# Shaping a minibinder against ribosomal protein uL29

The starting design is a helical minibinder of 84 residues, aimed at uL29, a protein of the bacterial large ribosomal subunit.

Target sequence: MKFKELQLKNDAELAKDLGELREKARELKFKAASGDLKNVKEVAGVKKQIARIMTLQTQRQKGQAK

Starting design: PSGLIRKTKELIAKAKKAKTLKEKKKVFDELVDFLLEIQDEAANPGVSDADRAIINDLIEQIAHTSANTADEIDDIEEEIAANQ

The binder rests its second and third helices on a helical, positively charged face of the target. Binder helix 2 runs past target Lys47, Ile50, Met54 and Arg22, while helix 3 stretches from target Lys62 past Thr55 to Arg52 and Lys48. Nonpolar side chains supply packing, and acidic ones form salt bridges.

All structures and changes in binding here are computed predictions, not measurements. Each mutant of the binder is built on and compared with the reference, the best design so far. Its mutations carry forward only if it becomes the new reference.

## Mutant 1

The predicted outcome of p.Gln39Trp, p.Ser66Lys and p.Ala70Tyr is a large loss of binding to the target. In the reference, Gln39 hydrogen-bonds to target Arg22 and packs against Met54, Ser66 grazes target Ala51, and Ala70 meets target Lys48. The mutant has no reliable placement. All three replacements are bulkier, so crowding is plausible, though none can be singled out.

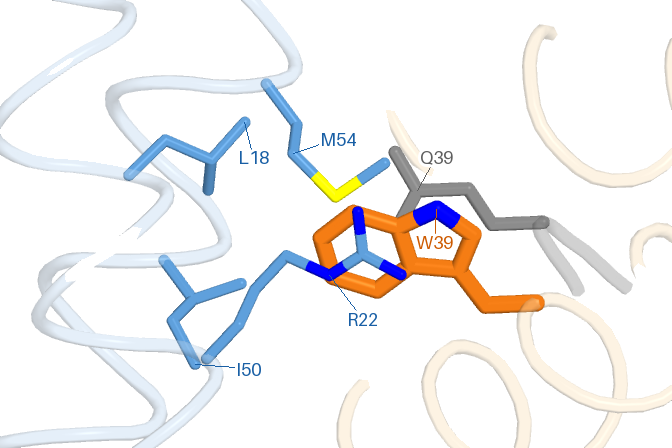
The p.Gln39Trp site, with the old side chain gray, the new one orange, and target Leu18, Arg22, Ile50 and Met54 blue. Throughout, dashed lines are the polar contacts of just the one model drawn; some don't hold up in repeat predictions, and the text doesn't count them.

## Mutant 2

As a result of p.Asp33Pro and p.Glu37Gln, predicted affinity toward the target is gained. Both lie in helix 2. Asp33 gives up its salt bridge with target Lys47, and neither Pro33 nor residue 37, old or new, keeps a lasting contact. The contacts do not explain the gain, and proline usually strains a helix. This mutant becomes the reference.

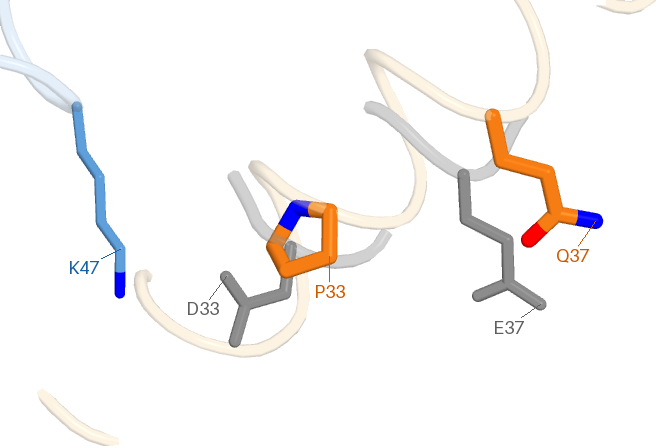
The p.Asp33Pro and p.Glu37Gln sites, with target Lys47.

## Mutant 3

Predicted binding with p.Asp29Ser and p.Glu60Ala holds. Serine drops the salt bridge from helix 2 to target Lys47. In helix 3, alanine loses the bridge to target Lys62 but still leans on Thr58. These charge pairs appear dispensable, perhaps because water competes well for exposed charges. The reference stays.

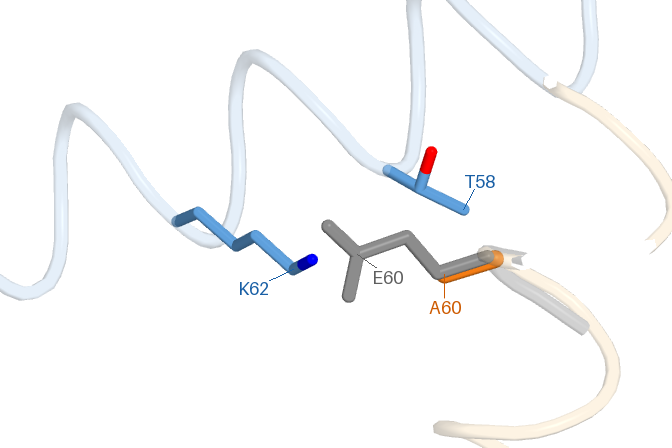
The p.Glu60Ala site beside target Thr58 and Lys62.

## Mutant 4

The outcome of p.Ser66Leu and p.Ala67Gly is a steep loss of predicted binding. These helix 3 neighbors originally brush target Ala51 and rest against target Arg52, respectively. Afterward, the model cannot dock the binder with confidence. Leucine may need more room than there is, while glycine removes a packing methyl group and tends to loosen helices.

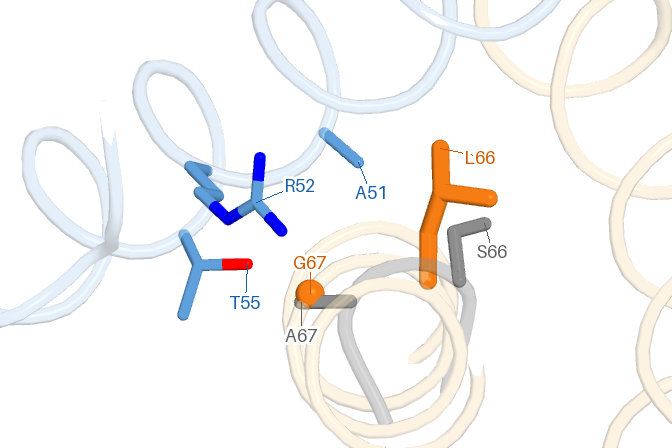
The p.Ser66Leu and p.Ala67Gly sites near target Ala51, Arg52 and Thr55.

## Mutant 5

As a result of p.Phe28Arg, p.Ala63Lys and p.Ala70Lys, much of the predicted affinity is lost. In the reference, Phe28 lies against target Lys47 and Lys48, Ala63 against target Met54 and Thr55, and Ala70 against target Lys48. No convincing complex emerges. Long, positive side chains probably suit this already positive surface poorly.

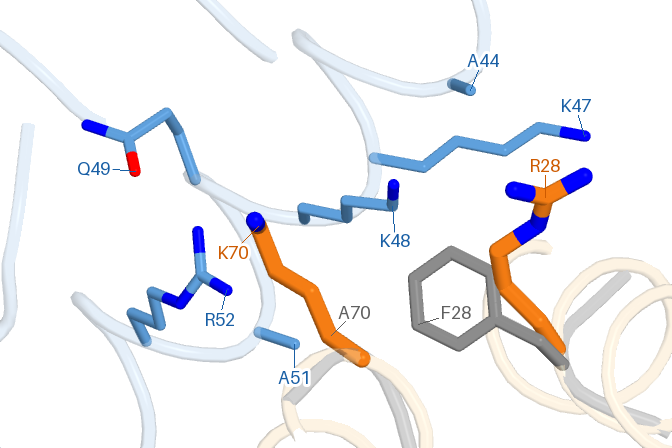
The p.Phe28Arg and p.Ala70Lys mutations laid onto the reference pose, near target Lys47, Lys48 and Arg52.

## Mutant 6

Predicted binding with p.Asp29Lys and p.Asp40Tyr worsens sharply. The salt bridges from helix 2 to target Lys47 and Arg22 vanish, neither new residue finds a steady partner, and the binder sits differently. Since mutant 3 tolerates losing Asp29, suspicion falls on the added positive charge or the loss of Asp40.

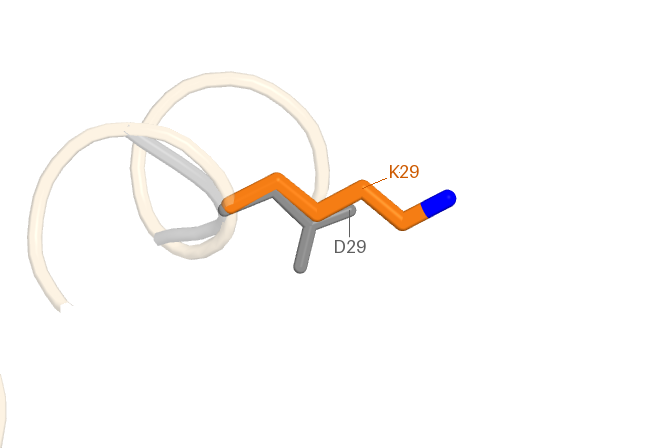
The p.Asp29Lys site, with the old binder laid onto the new pose and no target residue close enough to draw.

## Mutant 7

The computed outcome of p.Phe28Leu and p.Asn56Ala is a loss of binding. Leucine keeps contact with target Lys48 but no longer reaches Lys47, while position 56 in helix 3 makes no steady contact either way. New packing of binder Leu36 on target Ile50, and binder Ser66 on target Ala51, does not compensate. The phenyl ring probably covers the lysines' hydrocarbon stems better.

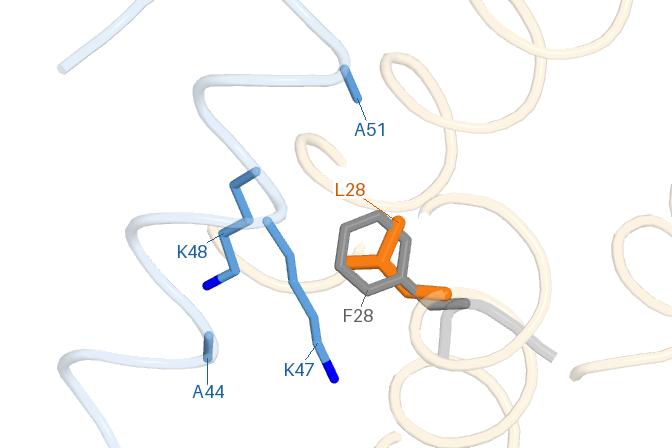
The p.Phe28Leu site among target Ala44, Lys47, Lys48 and Ala51.

## Mutant 8

As a result of p.Val32Thr, p.Asp40Glu and p.Asn56Asp, predicted affinity falls heavily. In the reference, Val32 packs against target Lys47, Asp40 pairs with target Arg22, and Asn56 has no regular partner. The mutant's position is uncertain. Threonine puts a hydroxyl into a nonpolar contact, and glutamate holds its charge farther out, so even conservative changes may disturb the fit.

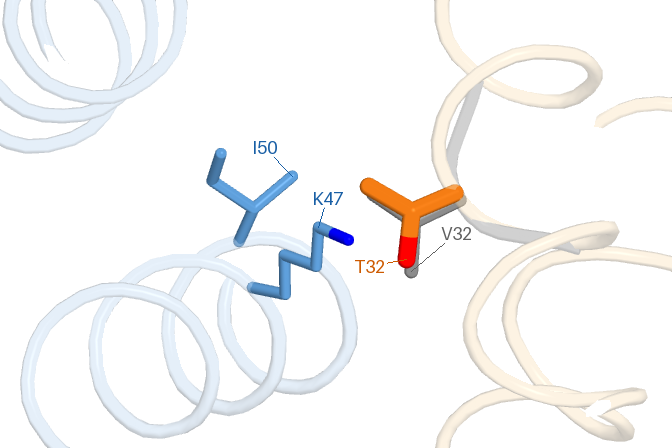
The p.Val32Thr mutation laid onto the reference pose, beside target Lys47 and Ile50.

## Mutant 9

Modelled binding with p.Asp40Arg and p.Glu60Ala worsens. Arg40 places a positive charge near target Arg22, where a salt bridge used to be. Ala60 again keeps target Thr58 and releases Lys62. Because mutant 3 tolerates that alanine, repulsion between the arginines is the likelier cause.

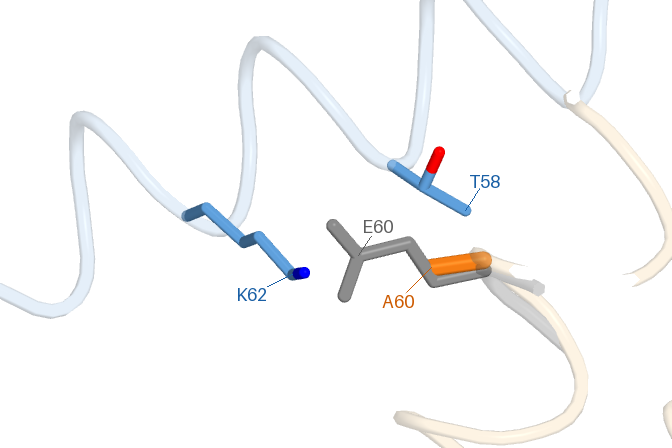
The p.Glu60Ala site, with target Thr58 and Lys62.

## Mutant 10

The predicted outcome of p.Val32Leu and p.Ser66Ala is a loss of binding. Leu32 retains the contact with target Lys47 and also reaches Ile50, while Ala66 skims target Ala51 just as serine does. These contacts leave the loss unexplained, and show that touching more of the target need not help.

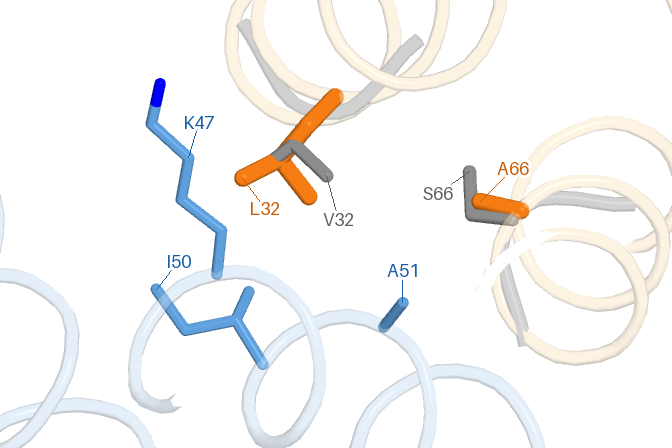
The p.Val32Leu and p.Ser66Ala sites near target Lys47, Ile50 and Ala51.

## Mutant 11

As a result of p.Leu4Phe, p.Thr8Ser and p.Glu60Ala, predicted affinity is gained. Positions 4 and 8, in helix 1, have no lasting target contact before or after. Ala60 rests on target Thr58 without the bridge to Lys62. Since this alanine brings no gain in mutants 3 and 9, helix 1 may contribute indirectly through the binder's own packing, but no mutant isolates that effect. All three mutations enter the new reference.

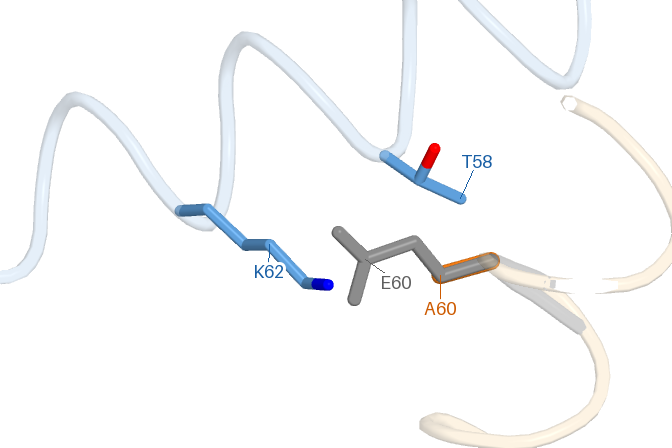
The p.Glu60Ala site next to target Thr58 and Lys62.

## Mutant 12

Predicted binding with p.Asp29Asn, p.Ala63Val and p.Glu77Pro worsens greatly. The mutations remove the acids that pair with target Lys47 and Lys48, and no dependable pose results. Ala63 sits close enough to hydrogen-bond to target Thr55 through its backbone, so branched valine may crowd it. Proline may also distort the end of helix 3.

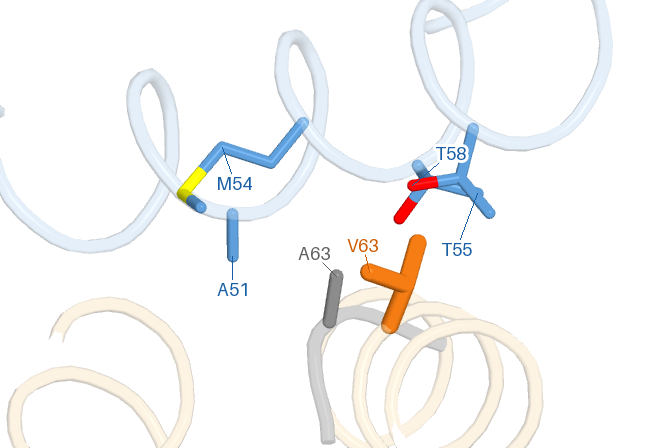
The p.Ala63Val site among target Ala51, Met54, Thr55 and Thr58.

## Mutant 13

The expected outcome of p.Phe28Met, p.Gln39His and p.Ala67Met is no real change in binding. Met28 preserves the packing on target Lys47 and Lys48. His39 keeps target Met54 but loses the hydrogen bond to Arg22. Met67 exchanges target Ala51 for Phe3 and Thr55 while retaining Arg52. Binder Leu36 and Ile73 also gain contact with target Ile50 and Lys48, respectively. Flexible methionine seems to fit both sites, although gains and losses may cancel. The reference stays.

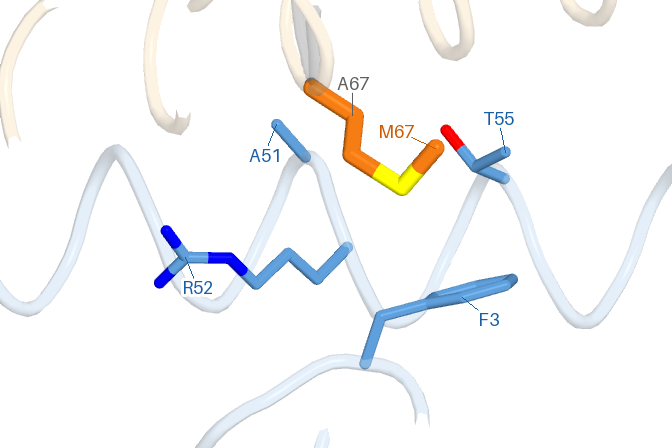
The p.Ala67Met site, with target Phe3, Ala51, Arg52 and Thr55.

## Mutant 14

As a result of p.His64Ile and p.Asp71Ala, predicted affinity is neither gained nor lost. Ile64 keeps the backbone hydrogen bond to target Thr55 and adds packing there. Ala71 forfeits the salt bridge with target Arg52, and binder Ala67 also loses touch with that arginine. The new packing may offset these losses along helix 3.

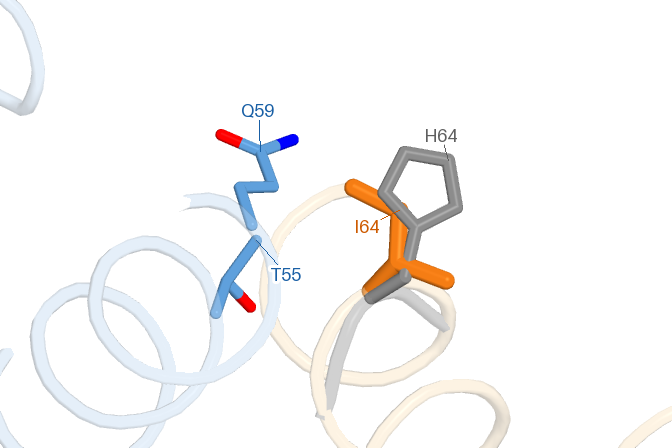
The p.His64Ile site beside target Thr55 and Gln59.

## Mutant 15

Computed binding with p.Phe28Arg, p.Ala67Gly and p.Ala70Gly worsens severely. The original side chains together cover target Lys47, Lys48, Ala51 and Arg52, and the mutant finds no trustworthy docking position. Arginine probably meets repulsion from the lysines, while glycines a turn apart strip away packing surface and may soften helix 3.

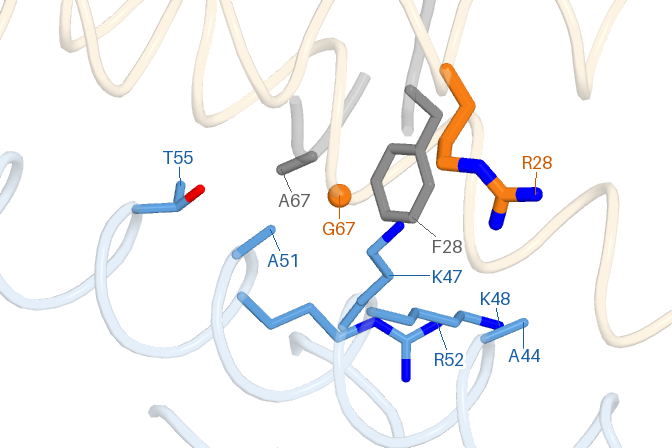
The p.Phe28Arg and p.Ala67Gly sites near target Lys47, Lys48, Ala51 and Arg52.

## Mutant 16

The predicted outcome of p.Phe34His and p.Ile59Val is no real change in binding. Position 34 in helix 2 stays out of steady contact, and Val59 in helix 3, like isoleucine, only brushes target Met54 and Thr58. Neither appears to carry much of the interface.

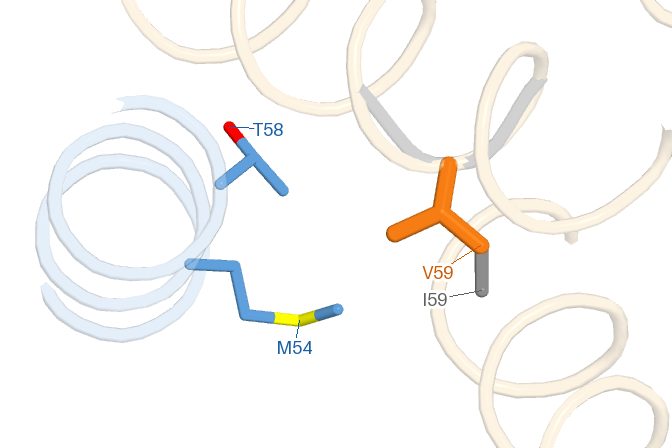
The p.Ile59Val site near target Met54 and Thr58.

## Mutant 17

As a result of p.Ser66Arg, p.Ala67Gln and p.Asp71Gly, much of the modelled affinity is lost. In the reference, these helix 3 residues face target Ala51 and Arg52, and the mutant cannot be placed reliably. Mutants 13 and 14 tolerate a longer residue 67 and an uncharged residue 71. The trouble may therefore be arginine's bulk and charge, glutamine's polarity or glycine's flexibility.

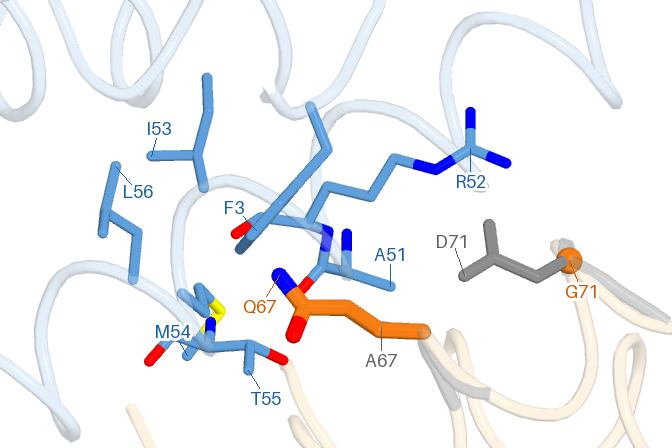
The p.Ala67Gln and p.Asp71Gly mutations laid onto the reference pose, near target Ala51, Arg52 and Thr55.

## Mutant 18

Predicted binding with p.Pro33Asp and p.Ala50Gly holds. Asp33 restores the original salt bridge with target Lys47, while binder position 50 has no steady contact in either form. The bridge seems to add little, and the result casts doubt on proline alone explaining the gain in mutant 2. The reference keeps Pro33.

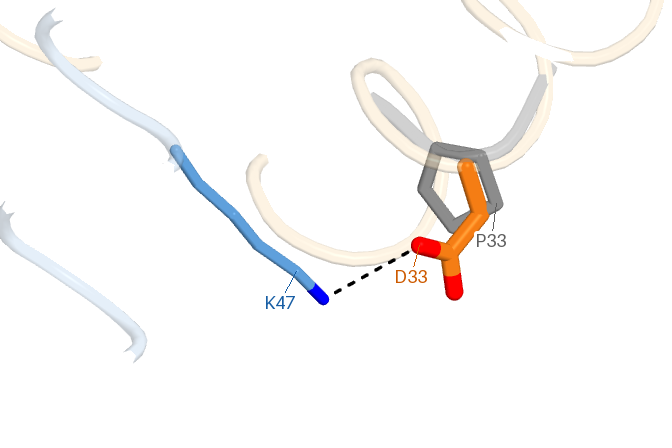
The p.Pro33Asp site beside target Lys47.

## Mutant 19

The predicted outcome of p.Phe28Ala, p.Ala67Pro and p.Asp74Asn is a large loss of binding. The mutations remove the ring lying on target Lys47 and Lys48, put proline where helix 3 meets target Ala51 and Arg52, and neutralize the acid bridging target Lys48 and Arg52. No credible pose remains, and any of the three could be responsible.

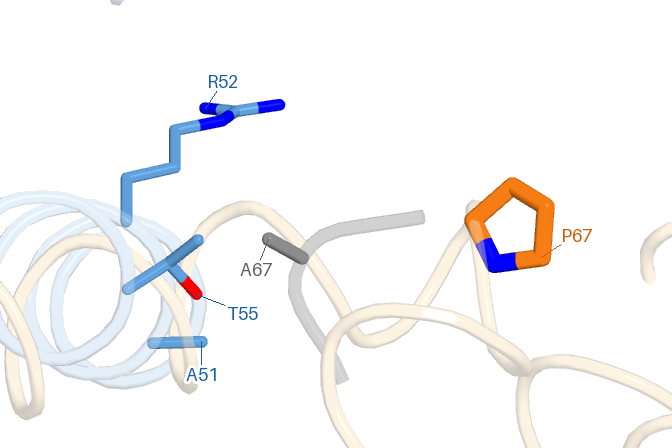
The p.Ala67Pro mutation laid onto the reference pose, with target Ala51, Arg52 and Thr55.

## What the target wants from a binder

The best design is mutant 11, carrying p.Leu4Phe, p.Thr8Ser, p.Asp33Pro, p.Glu37Gln and p.Glu60Ala. Its interface is modelled with confidence, and its predicted binding is far better than the starting design's, although no new contact accounts for this.

Final design: PSGFIRKSKELIAKAKKAKTLKEKKKVFDELVPFLLQIQDEAANPGVSDADRAIINDLIAQIAHTSANTADEIDDIEEEIAANQ

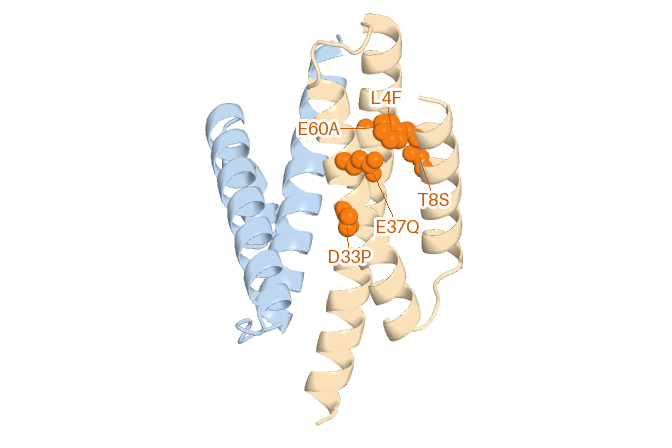
The whole final complex, with the target pale blue, the binder pale orange, and side chains that differ from the start as orange spheres.

Every mutant combines mutations, so preferences at single positions are inferences. On binder helix 2, the predictions favor a large nonpolar residue at 28, phenylalanine or methionine, across target Lys47 and Lys48, with valine at 32. Binder Leu35 and Leu36, never varied, pack against target Met54 and Arg22. Aspartate at 40 is favored opposite that arginine, as every mutant replacing it fares worse.

On helix 3, the predictions favor small residues at 63, 66 and 70, and a nonpolar one, alanine or methionine, at 67. Binder Asp74 and Glu77 complement target Lys48 and Arg52, though their individual worth is unresolved. The acids at 29, 33, 60 and 71 appear more negotiable.

The predictions argue against adding positive charge opposite the target's lysines and arginines, against bulk at binder positions 63, 66 and 70, and against glycine or proline in the stretch of helix 3 that lies on the target.